Reshaping a nanobody against an ECF sigma factor

The starting design is a 122-residue nanobody (VHH) that rests its CDR2 and CDR3 loops against helices of the target, an ECF-subfamily RNA polymerase sigma-70 factor from Sphingobacteriaceae. All structures and binding effects here are computed predictions, not laboratory measurements.

Target sequence: MSIQSENIDVVSGLRQGKNHALTILFDRYFTSLCHFATRLVQDSEDAKDIVLVTFNKLWNSRENFHSEQNIKSFLYIAVKNACFDFLKVNGRRLAHHESFSTLDEINEGDFELRQVETELLRKIYEEAAKLPEKCRKVFELTYLEELNSSEIAQQLNISISNVTSQRARAIQLLKIALLDQDLLFFYFLLLTLNRKV

Starting design: QVQLQESGGGLVQAGGSLRLSCAASGTISDSLVMGWYRQAPGKERELVAGILVGGLTFYADSVKGRFTISRDNAKNTVYLQMNSLKPEDTAVYYCAVTDPGRLYSSRGAQYWGQGTQVTVSS

Predicted starting complex, target first:
């Protein structure tokens, strides 16, 4: 714990289980994450609860993070997914941009999330290009072109059970190829890519 | 089963201090958090302070800078140090164990204490 930059100290401190690292990250991101979540769930108390759960998840996964950008990406993706799950359980639709007169303040959160998703997609494409052809094609048709198993089976002239097994193989191979921090984002991204609102 | 017992309430002059304690008996899951709520006459119960995993503390805006939550894991006890008390702080204070996702919305604490009265006179 030398006098290195705050970003390096915070990431190492988090991995080592240092409470002050979590406090620094909380002070840094809590307000912006709450603004982002409130736009989605339209209730500031529910938004704060969602964000608190996300910091609990960050702490429990603390050994998986190797940069503050990884931590930021995790926090925004986890909050977005928790907001979607909250709305589904409560039978509510996502808030429209028309409902918020302060969209300029909220747009920073959306921009950060989009940048995170773009970077993760690039990493996934890079590793997916190394997959064997059959499982690569099934992965791409599933997650990038959003086809269902029947459509994929017809397009590739294979059985639906073969589609299912090739998809599972693609995911298994990507789990092996991705670093631990990228694997965490990979699971969150798969949920995002296949989600319809 | 978890039982919670609050202590340390009482009557105090405005500007004074009190320290509340909450002793927990039984085993509390690592996934649960402990916090303090209060309920003034004729008002809804509100979150005052909480302490999360990793020792992260958080406070209602109305008490931030005046109140401090702390935990002694060896004694299974949570404390609320209340400084610069105001008449508006008059309430029954409750210790609670709850799911982190239900702290601010005030829904569904799993265990509540009996409460301790804090009265701040002007």
């Amino acid at each position: 714990m030398s006098i290195q930059s705050e970003n390096i100290d915070v990431v190492s401190g988090l991995r080592q289980g240092k409470n002050h690292a979590l406090t620094i990250l909380f002070d840094r991101y809590f307000t912006s994450l709450c603004h982002f979540a409130t736009r989605l769930v339209q209730d500031s108390e529910d938004a704060k609860d969602i964000v608190l759960v996300t910091f609990n998840k960050l702490w429990n996964s603390r050994e998986n993070f190797h940069s503050e950008q990884n931590i930021k990406s995790f926090l925004y993706i986890a909050v977005k997914n928790a907001c979607f799950d909250f709305l589904k359980v409560n039978g509510r639709r996502l808030a429209h941009h028309e409902s918020f007169s302060t969209l300029d303040e909220i747009n920073e959160g959306d921009f950060e999330l989009r940048q995170v998703e773009t970077e993760l997609l690039r990493k996934i494409y890079e590793e997916a290009a190394k997959l064997p052809e059959k499982c690569r094609k099934v992965f791409e048709l599933t997650y990038l072109e959003e086809l269902n198993s029947s459509e994929i089976a017809q397009q590739l002239n294979i059985s639906i059970s073969n589609v299912t097994s090739q998809r599972a193989r693609a995911i298994q191979l990507l789990k092996i190829a991705l670093l631990d921090q990228d694997l965490l984002f990979f699971y969150f991204l798969l949920l995002t890519l296949n989600r319809k609102v | 089963q978890v039982q919670l017992q609050e202590s340390g309430g009482g009557l105090v002059q405005a500007g004074g201090s009190l320290r509340l304690s909450c002793a927990a008996s039984g085993t509390i899951s690592d996934s649960l958090v402990m916090g303090w709520y209060r309920q003034a006459p004729g008002k809804e119960r509100e979150l005052v302070a909480g302490i999360l995993v990793g020792g992260l503390t958080f406070y209602a805006d109305s008490v931030k800078g005046r109140f401090t939550i702390s935990r002694d894991n060896a004694k299974n006890t949570v404390y609320l140090q209340m400084n610069s008390l105001k008449p508006e702080d008059t309430a029954v204070y409750y210790c609670a164990v709850t799911d982190p996702g239900r702290l601010y919305s005030s829904r569904g604490a799993q265990y509540w204490g009996q409460g301790t009265q804090v009265t701040v006179s002007s």

Numbering is sequential along each chain and follows no antibody scheme. In CDR2, binder L52 and F58 lie against target L52, V53 meets target N56 and W59, L56 touches target F26, and the G54 backbone hydrogen-bonds to target N19. In CDR3, binder L103, Y104 and S105 hydrogen-bond to target D49, while R107 pairs with target D46.

Binder L56 touches target F26, and Y104 lies along target E45, K48 and L52. Is the L56I plus Y104H design a gain or a loss for binding? Seemingly neither; the prediction is a wash, and the start remains the running best. I56 adds target L22 and F55, while H104 gives up target L52 and gains a hydrogen bond to D49. Binder S31 picks up target N56, but binder L52, V53 and G54 shed contacts, so gains and losses may cancel.

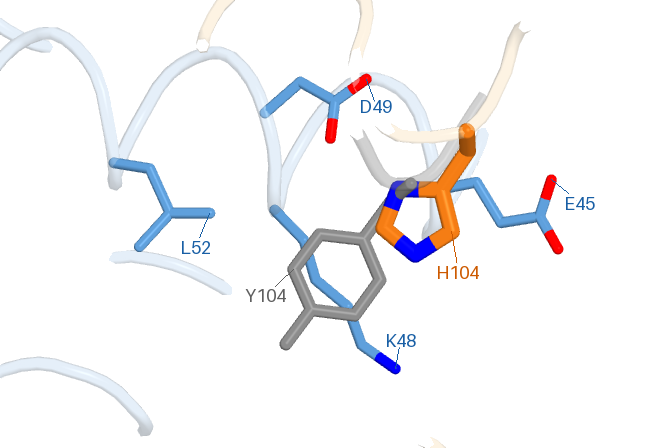
Y104H beside target E45, K48, D49 and L52, with the old side chain gray, the new one orange and target residues blue. Throughout, dashed lines are the polar contacts of just the one model drawn; a bond that most other predictions lack is treated as absent in the text.

Binder R107 forms a salt bridge with target D46. Is it true that R107E would impair recognition of the target? Not true; predicted recognition stays about steady, and R107 is kept. The glutamate finds no lasting partner. Since even reversing the charge is tolerated, this bridge probably contributes little, as is common for ion pairs exposed to water.

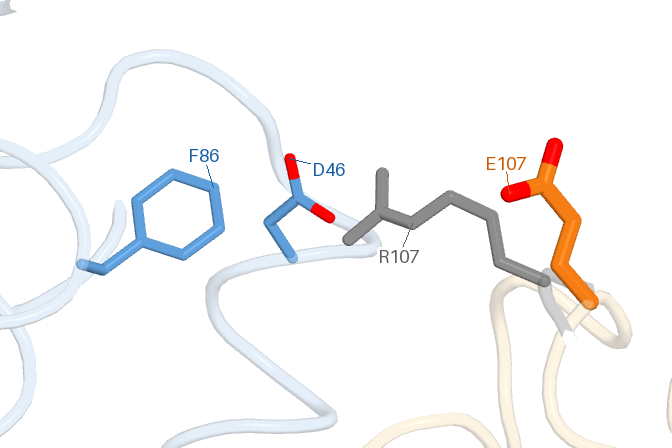
R107E with target D46 and F86.

Binder R102, in CDR3, only grazes target D49. Should R102H go into affinity maturation? It is optional; predicted binding seems unaffected, and the running best stands. Histidine grazes the same aspartate, so one marginal contact appears to replace another.

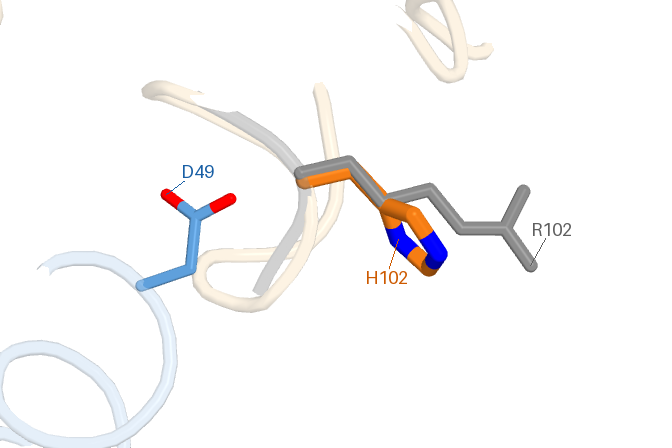
R102H near target D49.

Binder G101, also in CDR3, lightly brushes target D49 and V53. Does G101L impair binding? Yes, predicted binding is severely impaired, and glycine stays. The mutant cannot be placed reliably on the target, leaving no contacts to interpret. Leucine may not fit here, or the loop may need backbone angles that glycine adopts most easily.

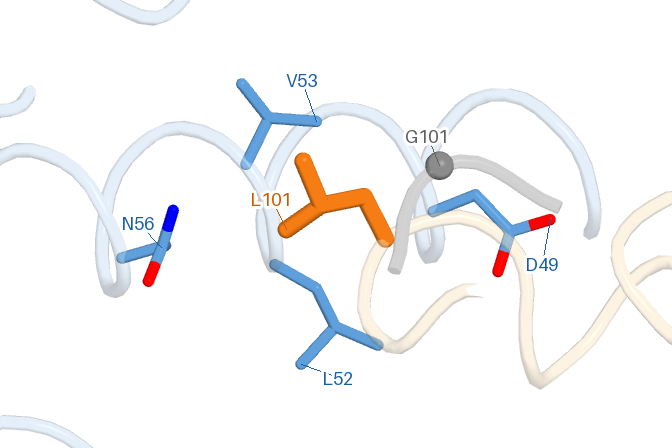
G101L with target D49, L52, V53 and N56.

Would you call L56W, which enlarges the binder side chain resting on target F26, a gain or a loss? Neither, by prediction, so leucine remains. Tryptophan spreads across target L22, F26, L52 and F55, and binder Y104 reaches target F30, while binder V53 leaves target N56. The wider hydrophobic contact may be offset by the cost of accommodating the ring.

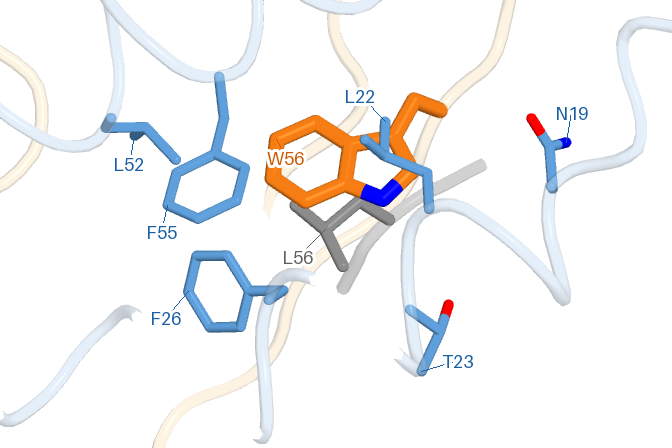
L56W with target L22, F26, L52 and F55 among the surrounding residues.

Binder L103 leans on target L52 and hydrogen-bonds through its backbone to target D49. L103A would impair recognition: true? Not true; predicted recognition improves greatly, and this design becomes the running best. Alanine loses the side-chain contact but keeps the backbone bond. Binder framework residue D61 now forms a salt bridge with target K48, and Y104 touches target F30. Trimming the leucine plausibly lets the surrounding binder settle into a better fit.

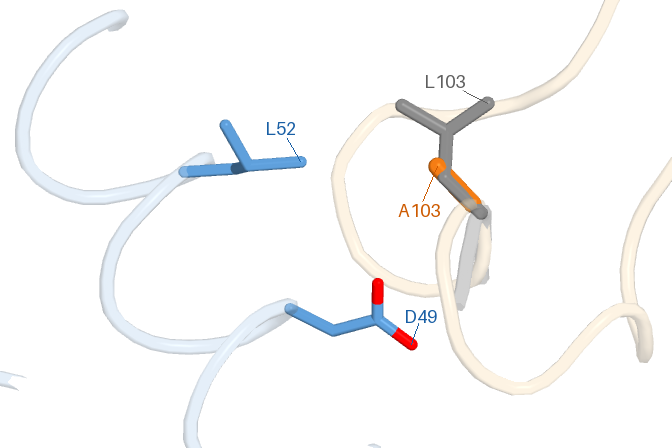
L103A beside target D49 and L52.

Binder V53 sits against target N56 and W59, while R102 skims target D49. Should V53L and N102, by way of R102N, be taken forward together? Yes; the pair is predicted to boost binding, and both join L103A in the running best. The longer L53 also reaches hydrophobic target L22, whereas N102 still only skims D49. Binder S31 and L52 gain contact with target N56, and P100 with target L52, though the G54 bond to target N19 disappears. The fit seems snugger, but this design cannot divide the credit between its mutations.

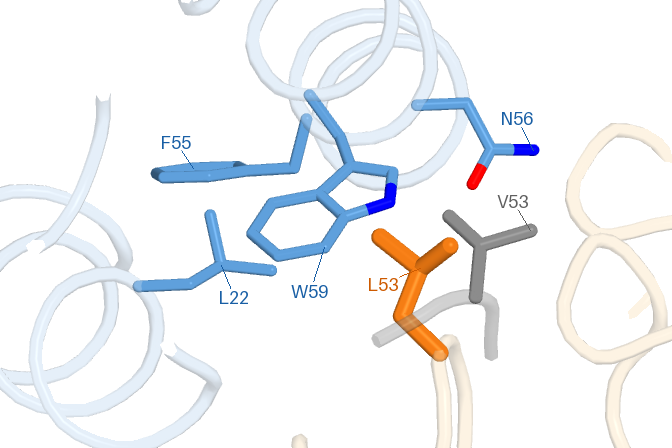
V53L with target L22, F55, N56 and W59.

Binder L53 now touches target L22, N56 and W59, and N102 hardly meets target D49. Does L53F combined with N102R impair binding? Yes, modelled binding is impaired, and neither is kept. F53 retains target N56 and W59 but misses L22, and R102 stays marginal. The recently gained contacts of binder S31, L52 and P100 vanish as the G54 bond returns. A rigid ring may suit this spot less well, although the arginine could equally be responsible.

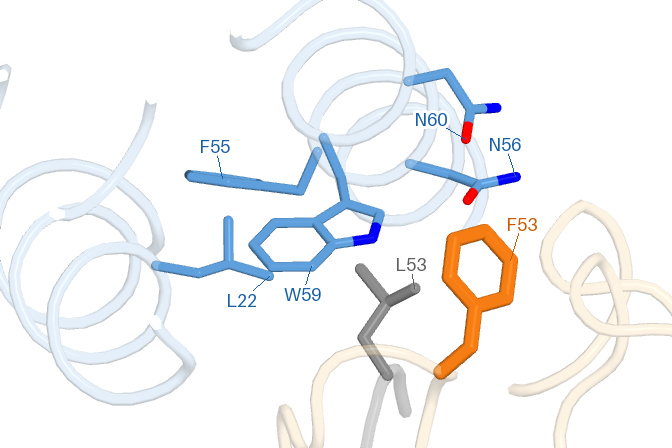
L53F with target L22, F55, N56, W59 and N60.

Is N102R alone, at that binder position on the fringe of target D49, a gain or a loss? Seemingly a loss in predicted binding, so N102 stays. Arginine makes the same faint contact, yet binder S31 loses its bond to target N56 and L53 loses target L22. Asparagine thus seems to help indirectly, perhaps through loop shape, in a way histidine did not in the starting design. The previous loss therefore cannot be pinned on L53F.

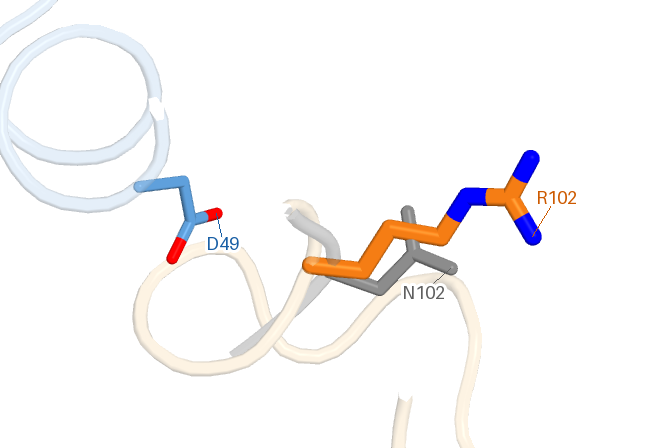
N102R near target D49.

Binder G55, in CDR2, scarcely reaches target T23. Is it true that G55V would impair recognition? Not true; recognition is expected to improve, and V55 enters the running best. Valine rests against target N19 with the other contacts unchanged. It probably fills space that glycine, lacking a side chain, leaves empty.

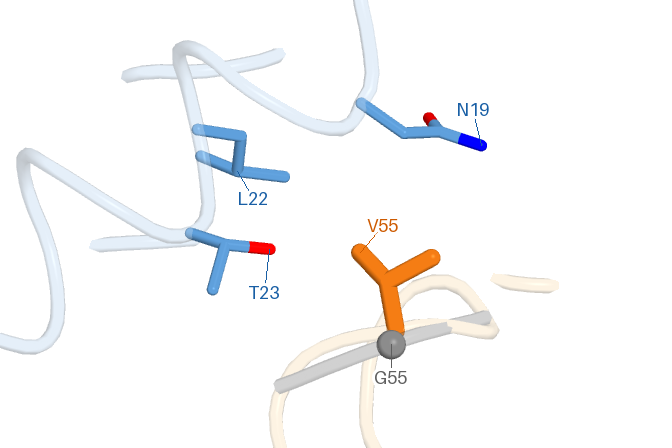
G55V with target N19, L22 and T23.

Binder A103 bonds to target D49 through its backbone, and S105 does so through both backbone and side chain. Should A103L with S105I go into affinity maturation? No; the pair is predicted to undermine binding badly and is dropped. Both positions lose their bonds to the aspartate, with L103 moving against target V53 and I105 against target L52. Binder S31, L52 and Y104 also lose contacts. Hydrophobic contacts seem a poor substitute for hydrogen bonds to a charged group, though neither mutation is isolated here.

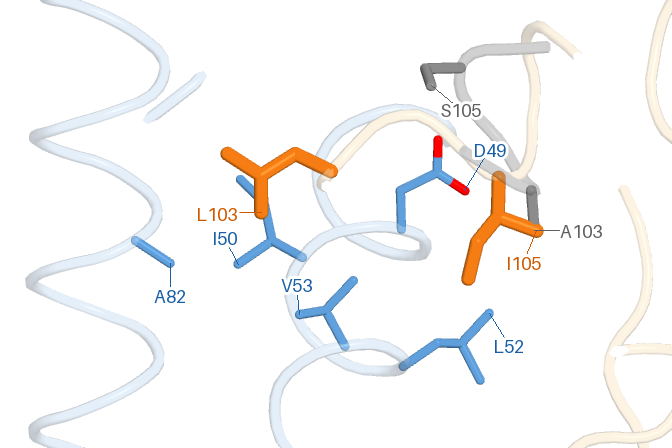
S105I and A103L, with the old binder laid onto the new pose, near target D49, I50, L52, V53 and A82.

Binder Y104 covers target E45, K48 and L52, and its backbone bonds to target D49. Does Y104D impair binding? Yes, computed binding falls sharply, and tyrosine is retained. No dependable bound arrangement emerges. Aspartate removes the ring and would bring negative charge near target E45 and D49, both plausible penalties. Histidine, tolerated earlier alongside L56I, keeps a ring and avoids that charge.

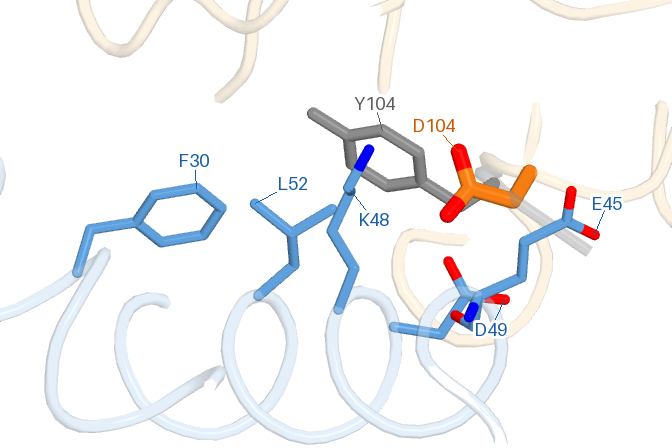
Y104D with target F30, E45, K48, D49 and L52.

Binder A103 holds target D49 by its backbone only. Is A103L by itself a gain or a loss? A predicted loss, so the running best keeps alanine. The backbone bond survives, but binder D61 parts from target K48 and L53 from target N56. This agrees with the earlier benefit of trimming this side chain, and suggests that bulk here disturbs the fit elsewhere.

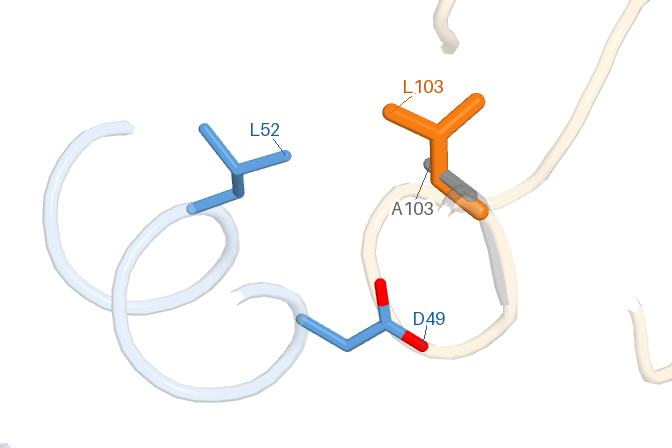
A103L beside target D49 and L52.

Binder F58 rests on target L52, and G101 brushes target D49 and V53. F58W with G101V would impair recognition: true? True, predicted recognition is greatly impaired, and both are discarded. Each new residue keeps its predecessor's contacts, but binder L53 loses target N56 and the bridge from D61 to target K48 breaks. Given the G101L result, valine is a reasonable suspect, though the larger ring could contribute too.

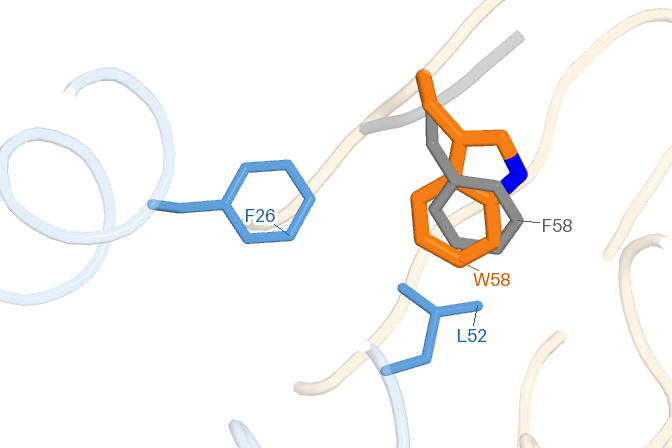
F58W with target F26 and L52.

In the running best, binder L56 nestles among target L22, F26 and F55. Should L56F be taken forward? No; it is predicted to undermine binding. Phenylalanine keeps those partners and binder V55 gains target L22, but L53 loses target L22 and N56. The ring may unsettle its CDR2 neighbours. Size alone is an unlikely explanation, since tryptophan was tolerated before positions 53 and 55 changed.

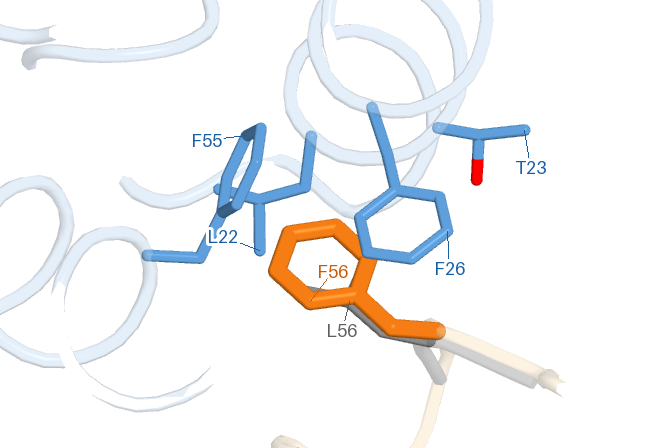
L56F with target L22, T23, F26 and F55.

The binder's L52 lies against the target's L52 and N56. Does L52R impair binding? Yes, modelled binding is far weaker, and leucine stays. Arginine hydrogen-bonds to target N56 but abandons target L52. Binder S31 and L53 lose their hold on target N56, and L53 also leaves target L22, although F58 and Y104 gain target F26 and F30 respectively. A long, charged side chain probably disrupts this largely hydrophobic patch more than a new hydrogen bond can repay.

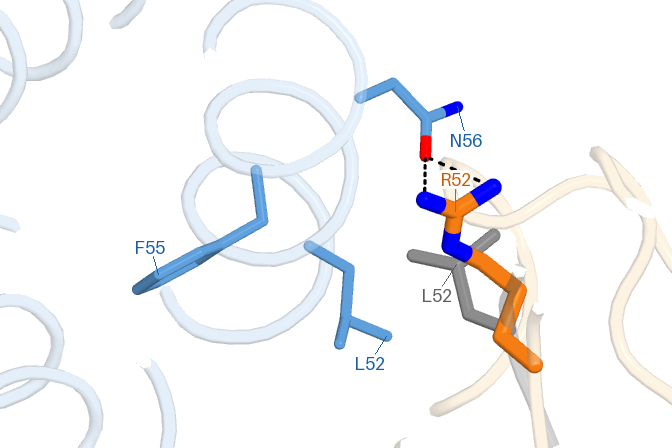
Binder L52R with target L52, F55 and N56.

Is F58Y, which adds a hydroxyl to the binder ring resting on target L52, a gain or a loss? Seemingly a loss in predicted binding, so phenylalanine remains. Tyrosine still touches that leucine, but binder S31 and L52 both let go of target N56. The local contacts do not explain why; the hydroxyl may be awkward in nonpolar surroundings.

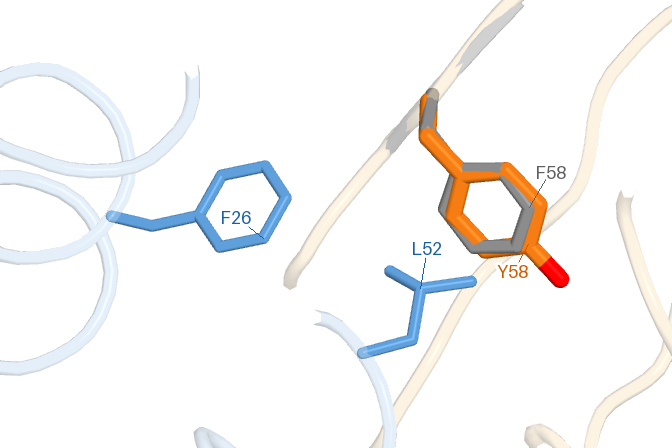
F58Y with target F26 and L52.

The best design overall carries V53L, G55V, R102N and L103A. It is predicted to bind far better than the start, and its interface is modelled with confidence.

Final design: QVQLQESGGGLVQAGGSLRLSCAASGTISDSLVMGWYRQAPGKERELVAGILLGVLTFYADSVKGRFTISRDNAKNTVYLQMNSLKPEDTAVYYCAVTDPGNAYSSRGAQYWGQGTQVTVSS

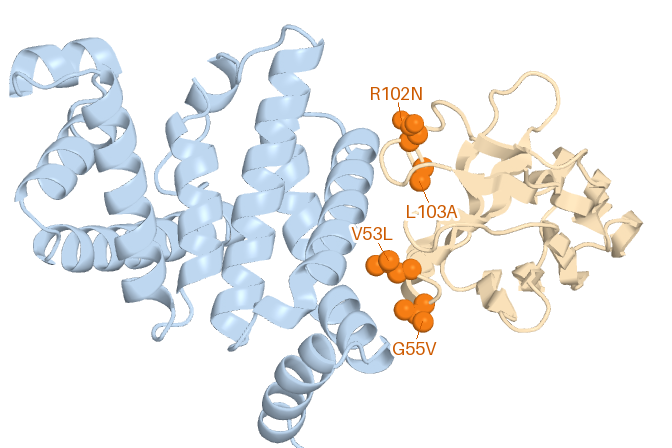
The whole final complex, with the target pale blue, the binder pale orange and side chains that differ from the start as orange spheres.

What does this target want from a binder? In CDR2, the predictions favor moderately sized hydrophobic side chains: leucines at 52, 53 and 56 over target L22, F26, L52, F55, N56 and W59, valine at 55 against target N19, and phenylalanine at 58 on target L52. In CDR3, they favor hydrogen bonds to target D49 from the backbone of 103 to 105 and the S105 hydroxyl, supported by glycine at 101, asparagine at 102, a small alanine at 103 and an aromatic ring at 104. Binder S31, D61 and P100 add supporting contacts, while the R107 salt bridge appears dispensable.

The predictions argue against bulk at binder 101 or 103, arginine at 52 or 102, aspartate at 104, tyrosine at 58 and, in the remodelled CDR2, phenylalanine at 56. L53F, F58W and S105I are suspect only as members of losing pairs. Extra contact at one position seems worth having only when the rest of the interface stays seated.